Design review of a minibinder against celC

The site on celC, a cellobiose phosphotransferase system protein from Candidatus Accumulibacter, posed a problem of mixed chemistry. Its helices presented leucines, isoleucines and a tyrosine close to several arginines and lysines, so a binder had to cover a greasy surface while accommodating positive charge. All structures and binding outcomes described here came from computation, and none was measured.

Target sequence: MPDASSKVKTSLVAAGKRLAICADDFGMSAGINAGILELARLGRLSAVSCLVQGPALSEQVSLLALLPVDIGLHLNFTEAFVRGQFCFSLPRLISACYLKQLPKSLITATIDSQLDGFETRFGRPPDFIDGHQHVHQLPLIREQLLECIAQRYPTRSLWLRSTQTARHLTVDRGKRLKARIIACLGARTMRRLADAQGLPMNRHLLGVYGFSASPEEYRRMLMSWFVDAADGDLLMCHPASAIEAGDPIGQQRIRELSVFADSRFPYWIEQHRLTISRLSRAA

Starting 68-residue minibinder: DDDDDLDEMFDPFEDFLDNFGGEPDKNILKNLEYFKKHGNPEAFPKFLEDFFDLFDDDDFFDFRRRRR

Backbone model:
């Protein structure tokens, strides 16, 4: 059945708010892949961000490509998936970017290899680009990313993740502070540069928390994000159906999956007058 | 541009430390102030390492995400 909500709600201008929902880290493990595929099949996601260097990517790319979601590059500078790959810890990367101590050729090679990998695996450019741990917005990286996009895709529109955050979220102060920290690390400049290049972005980012919550606590945070959501917002999530050894948020991924897979989830979306929508289809 | 203003960039970090439920290590604050006053390249990464160690469950800030 075609997505009746996109046909009907587009014609009813005042009907509701369009929310993109993105699951991150596809390709990192089989459990993450399986959880993301489950939620995409249930219609709970509109975007999936992929680690193209991840050890589990090649196994299930064809399955993901059949689903009605935006498929993006989750740009990686901080996970050591490939032997000899450039990789920094996040504090070292942030420091090097802000102190202008990261060579341009290294940044360009890292971005190009991941875009090449994406195109090889999916047979097309990404629908969007973001960054693992939001590194795509950092100084030096953001400028080279935008230059690579202009060179590779001069006539193709893709969207970029904004980490900008609303001033008055209903989640507790600690979560609001975490969102502000993420945004202060480059969100405003990233938006300015993307706008200058005609690249769309989500309005605000939702879904920032400490990755430690019971399923019921997570459900309550999710309802708070649904209340706060505005048209064009992006909610990120990190589901999985199995815990990978050494994954520091592995248990929390299981809890997120359980909430997103709840049979009441479509009711929660409708109750908050939301429509799950793909940002690539925002016309 | 305003995004690269180091004083304004650090406001959320200082706000977090001011509202942290425990007492943060004084070296965190010293490294931040030393970097802000002198631009010492070693103080900034050290501050970030210590700050991010305060985050227990942090996909965004997880430095120990790798195995071993």

Each step mutated the template, meaning the best design up to that point. Residues belong to the binder unless identified as the target's.

1. P45L greatly increased predicted affinity. In helix 3, proline had touched only target S95, whereas leucine also reached target P91 and R92. Nearby, P41 gained contact with target L99 and F44 with target Y98. The longer side chain probably covered this surface more fully, and removing proline may also have steadied the helix. The mutation was carried forward.

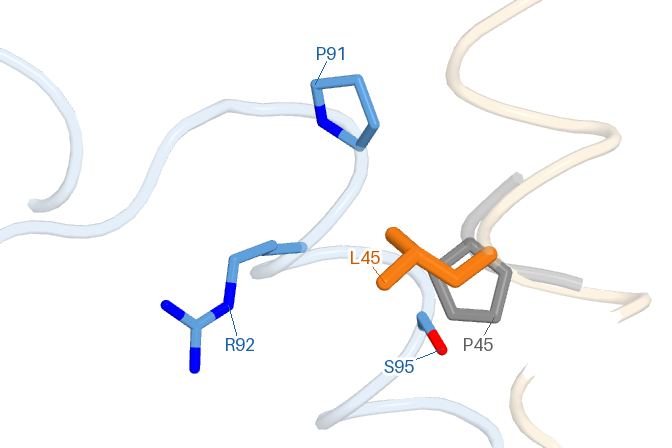
P45L with target P91, R92 and S95, showing the old side chain in gray, the new one in orange and target residues in blue. Dashes in these pictures mark polar contacts in a single prediction; the discussion ignores those that don't recur across predictions.

2. F60E was expected to give a stronger binder. This loop phenylalanine had rested against target K178 and I182. Glutamate kept both contacts, formed a salt bridge with that lysine, touched target F211 and made a backbone hydrogen bond to target Q133. Neighboring loop contacts also rearranged, so the gain could have reflected either the charge or the removal of a bulky ring. E60 joined the template.

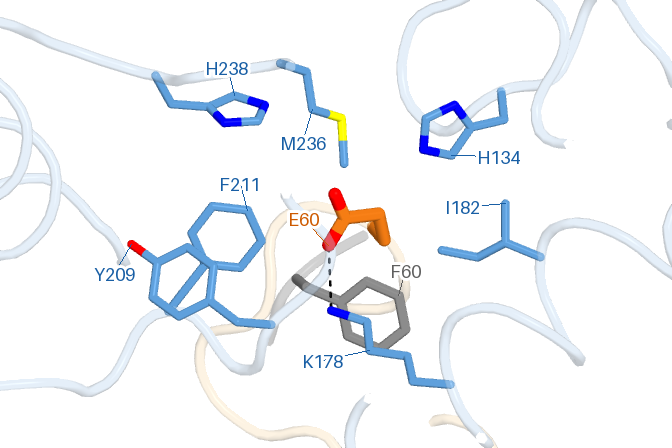
F60E among target residues including K178, I182 and F211.

3. With D15F/F61M, predicted affinity fell sharply. D15 in helix 1 had formed a salt bridge with target R180, and loop residue F61 had lain against target K178, I181 and I182. The variant could not be placed reliably, leaving its contacts unknown. Losing either the charge pair or the aromatic packing could have contributed, and neither mutation was kept.

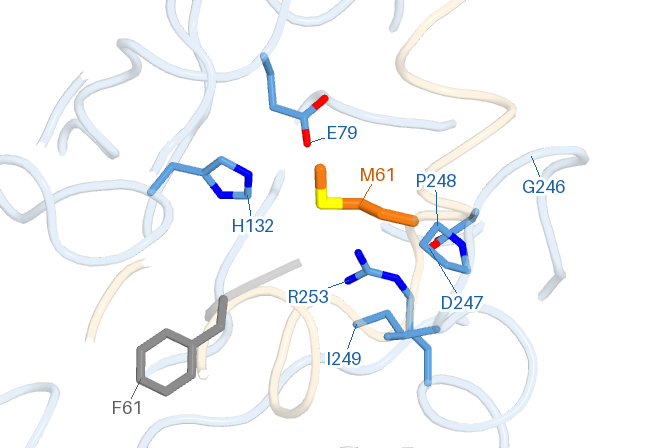
F61M, with the variant overlaid on the earlier design's pose, near target residues including E79, H132, P248 and I249.

4. L48V decreased predicted affinity. From helix 3, leucine had spanned target P91, I94 and S95, but valine no longer reached the serine. Contacts near the binder's N-terminus changed too. Valine's shorter reach and poorer fit to a helical backbone were plausible causes, and the template retained L48.

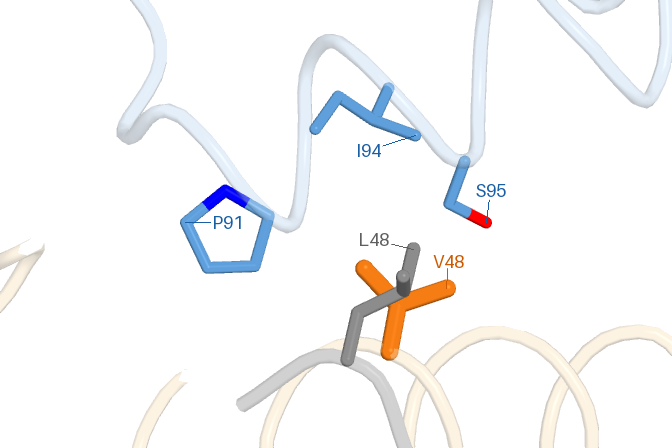
L48V beside target P91, I94 and S95.

5. The D4E/E49L variant was expected to be a much weaker binder. D4 in helix 1 had paired with target R142 while sitting near the like charge of target E143, and E49 in helix 3 had touched target P91. No dependable binding arrangement emerged for the variant, so contacts could not explain the loss or assign it to one mutation. Both were dropped.

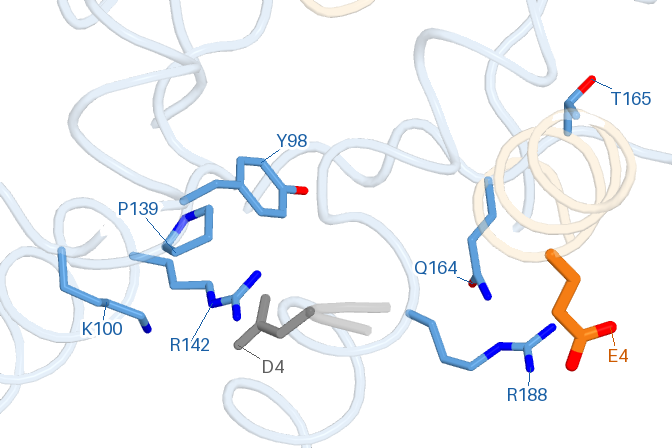
D4E, with the variant overlaid on the earlier design's pose, near target residues including K100, P139, R142 and R188.

6. D15E left predicted affinity essentially unchanged. Aspartate had paired with target R180, and the longer glutamate kept that bridge, added another to target R173 and touched target L177. Exposed salt bridges often yield little because water competes for the charges, which may have applied here. The template kept D15.

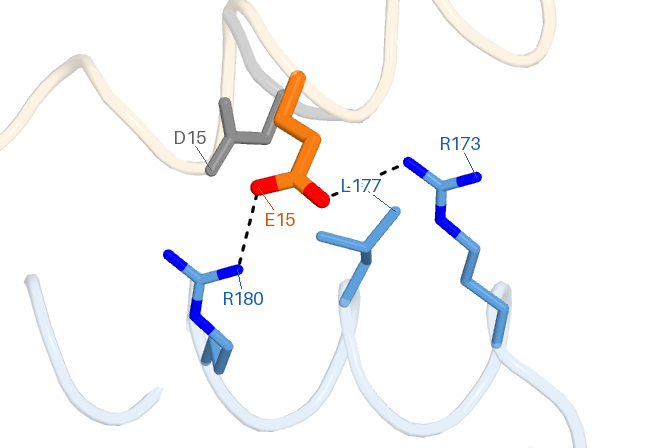
D15E with target R173, L177 and R180.

7. N19Y made no appreciable difference to predicted affinity. Asparagine in helix 1 had already met target R173 and L177, and tyrosine extended the contact to target G174, while D3 lost its packing against target R188. The ring apparently added little useful burial and was not adopted.

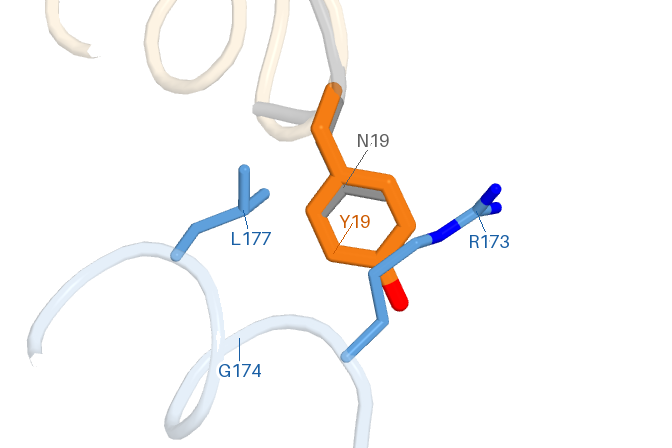
N19Y beside target R173, G174 and L177.

8. F44Y caused a large drop in predicted affinity. This helix 3 phenylalanine had nestled against target S95, Y98 and L99, and the variant's placement was too uncertain to describe. One possible explanation was that the added hydroxyl crowded a snug, largely nonpolar contact or became buried without a hydrogen-bond partner. F44 stayed.

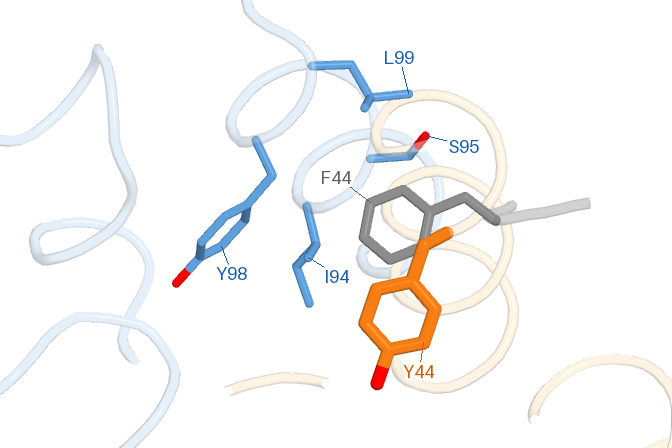
F44Y, with the variant overlaid on the earlier design's pose, beside target I94, S95, Y98 and L99.

9. Predicted affinity decreased steeply with F51L/D58E. F51 in helix 3 had contacted target I181, while loop residue D58 had paired with target K178 and touched target F211. Modelling gave no trustworthy pose for the variant. Both mutations preserved chemical class, suggesting that shape or reach mattered at one position at least. The template was unchanged.

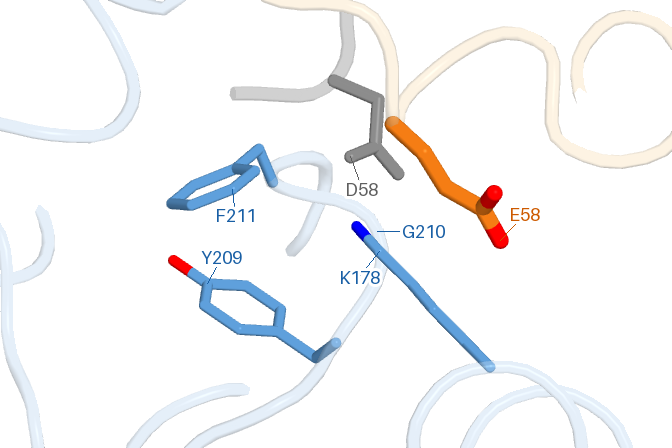
D58E with target K178, Y209, G210 and F211.

10. The E60L variant was expected to bind about as well as the template. Glutamate had engaged target Q133, K178, I182 and F211, whereas leucine made no persistent contact. The binder shifted, bringing F55 against target I181 and D58 against target S212. The E60 salt bridge thus appeared dispensable, and step 2 may have owed more to removing phenylalanine. E60 was retained.

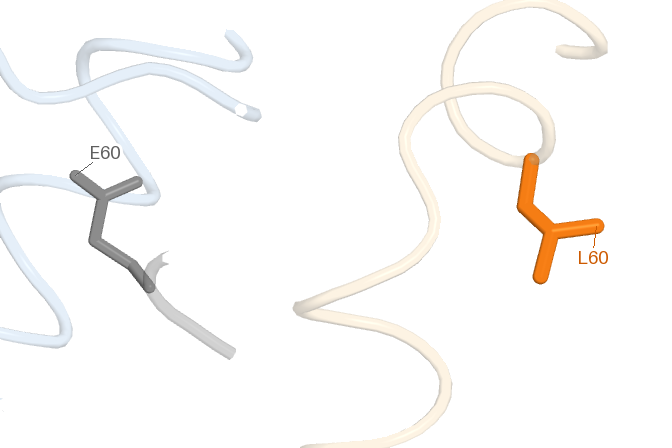
E60L, with the old binder overlaid on the new pose and no target residue near enough to draw.

11. N19E/F63G increased predicted affinity. Glutamate preserved the contacts of N19 with target R173 and L177 and added a salt bridge to that arginine. In the loop, glycine gave up the contacts of F63 with target S89 and P91. The pose shifted, pairing D2 with target K100 and releasing D3 from the backbone of target A187 and R188. The new charge pair, a freer loop or both could have helped. The two mutations entered the template together.

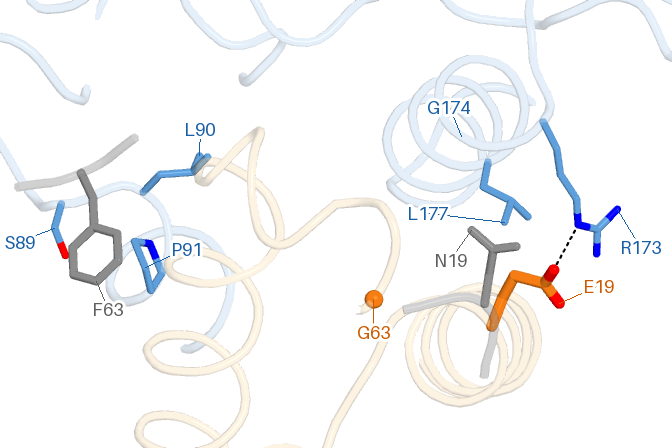
N19E/F63G with target S89, L90, P91, R173, G174 and L177.

12. R64F was expected to produce a weaker binder. The loop arginine had made no lasting contact, while phenylalanine reached target F88 and S89. However, the binder moved, and F55 lost its backbone hydrogen bond to target K178 and its packing against target K178 and I181. The new contact seemed to come at the expense of more valuable ones, and R64 remained.

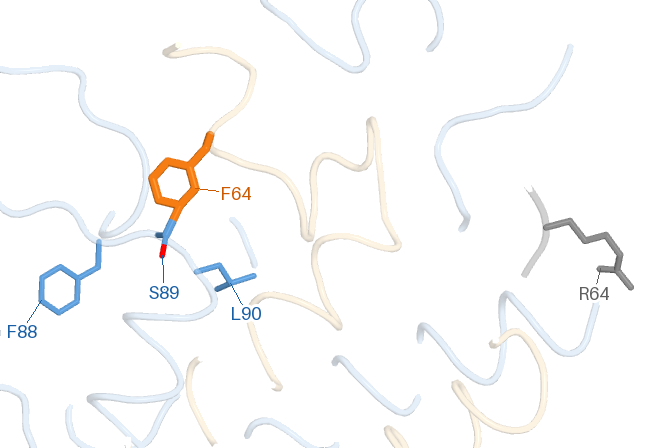
R64F, with the old binder overlaid on the new pose, beside target F88, S89 and L90.

13. Predicted affinity declined with F35Y. Both rings reached from helix 2 to target L99, so the local contacts did not explain the decline. Farther away, D5 lost contact with target Y98 and P139. A hydroxyl may have been poorly suited to the nonpolar setting of position 35, and the mutation was set aside.

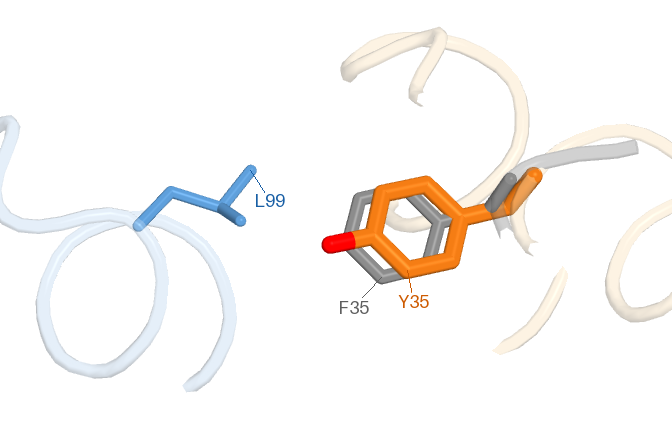
F35Y next to target L99.

14. F35V lowered predicted affinity greatly. Unlike phenylalanine, valine failed to hold contact with target L99. The pose shifted, separating D2 from target K100 and D5 from target Y98. Together with step 13, this suggested that the position needed both a ring's reach and a nonpolar tip. The template kept F35.

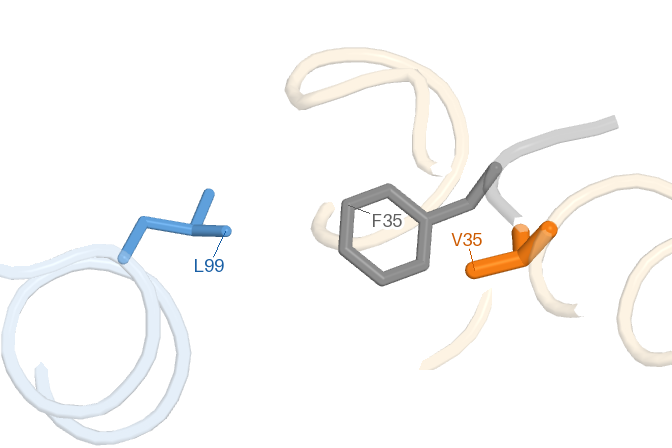
F35V next to target L99.

15. D15E, tried again on the template containing E19 and G63, left predicted affinity about level. Glutamate once more kept the bridge to target R180, added one to target R173 and touched target L177. As in step 6, the extra contacts brought no evident benefit, and the mutation was not carried forward.

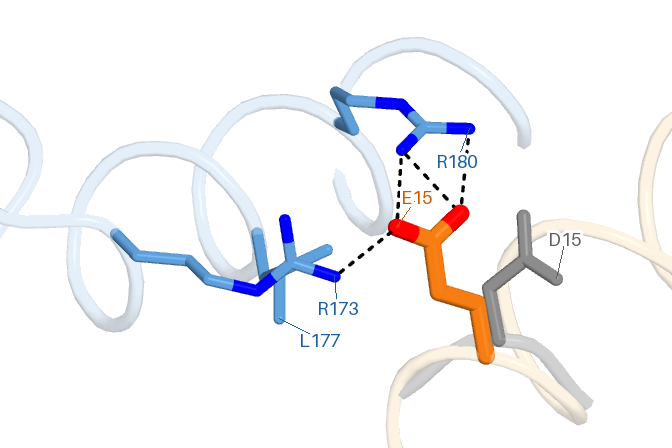
D15E beside target R173, L177 and R180.

The best design was the template from step 11, carrying N19E/P45L/F60E/F63G. It was expected to be a far stronger binder than the starting design.

Final sequence: DDDDDLDEMFDPFEDFLDEFGGEPDKNILKNLEYFKKHGNPEAFLKFLEDFFDLFDDDDEFDGRRRRR

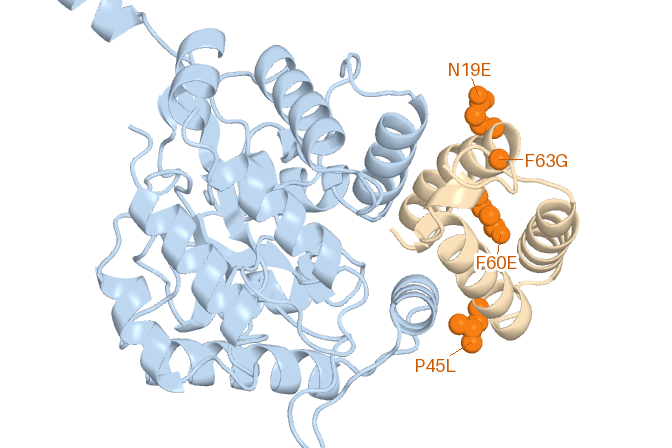
The whole final complex, with the target in pale blue, the binder in pale orange and the side chains of N19E/P45L/F60E/F63G as orange spheres.

Overall, the predictions favored substantial nonpolar side chains over target P91, I94, S95, Y98 and L99: leucine at binder positions 45 and 48, and phenylalanine at 35 and 44. On the other hydrophobic patch, F13, F16, F51 and F55 gathered around target I181, although none was mutated alone.

Around these patches, the favored design matched acids to the target's bases, with D2, D5, E8, D15 and E19 meeting target K100, R142, R188, R180 and R173, respectively. Either acid served at position 15. In the loop, the predictions preferred glutamate to phenylalanine at 60, with leucine comparable to glutamate, while G63 was assessed only alongside E19. They argued against adding a hydroxyl at 35 or 44, shrinking 35 or 48 to valine, and placing phenylalanine at 64. The paired mutations also advised caution at positions 4, 15, 49, 51, 58 and 61, without showing which member of each pair was sensitive.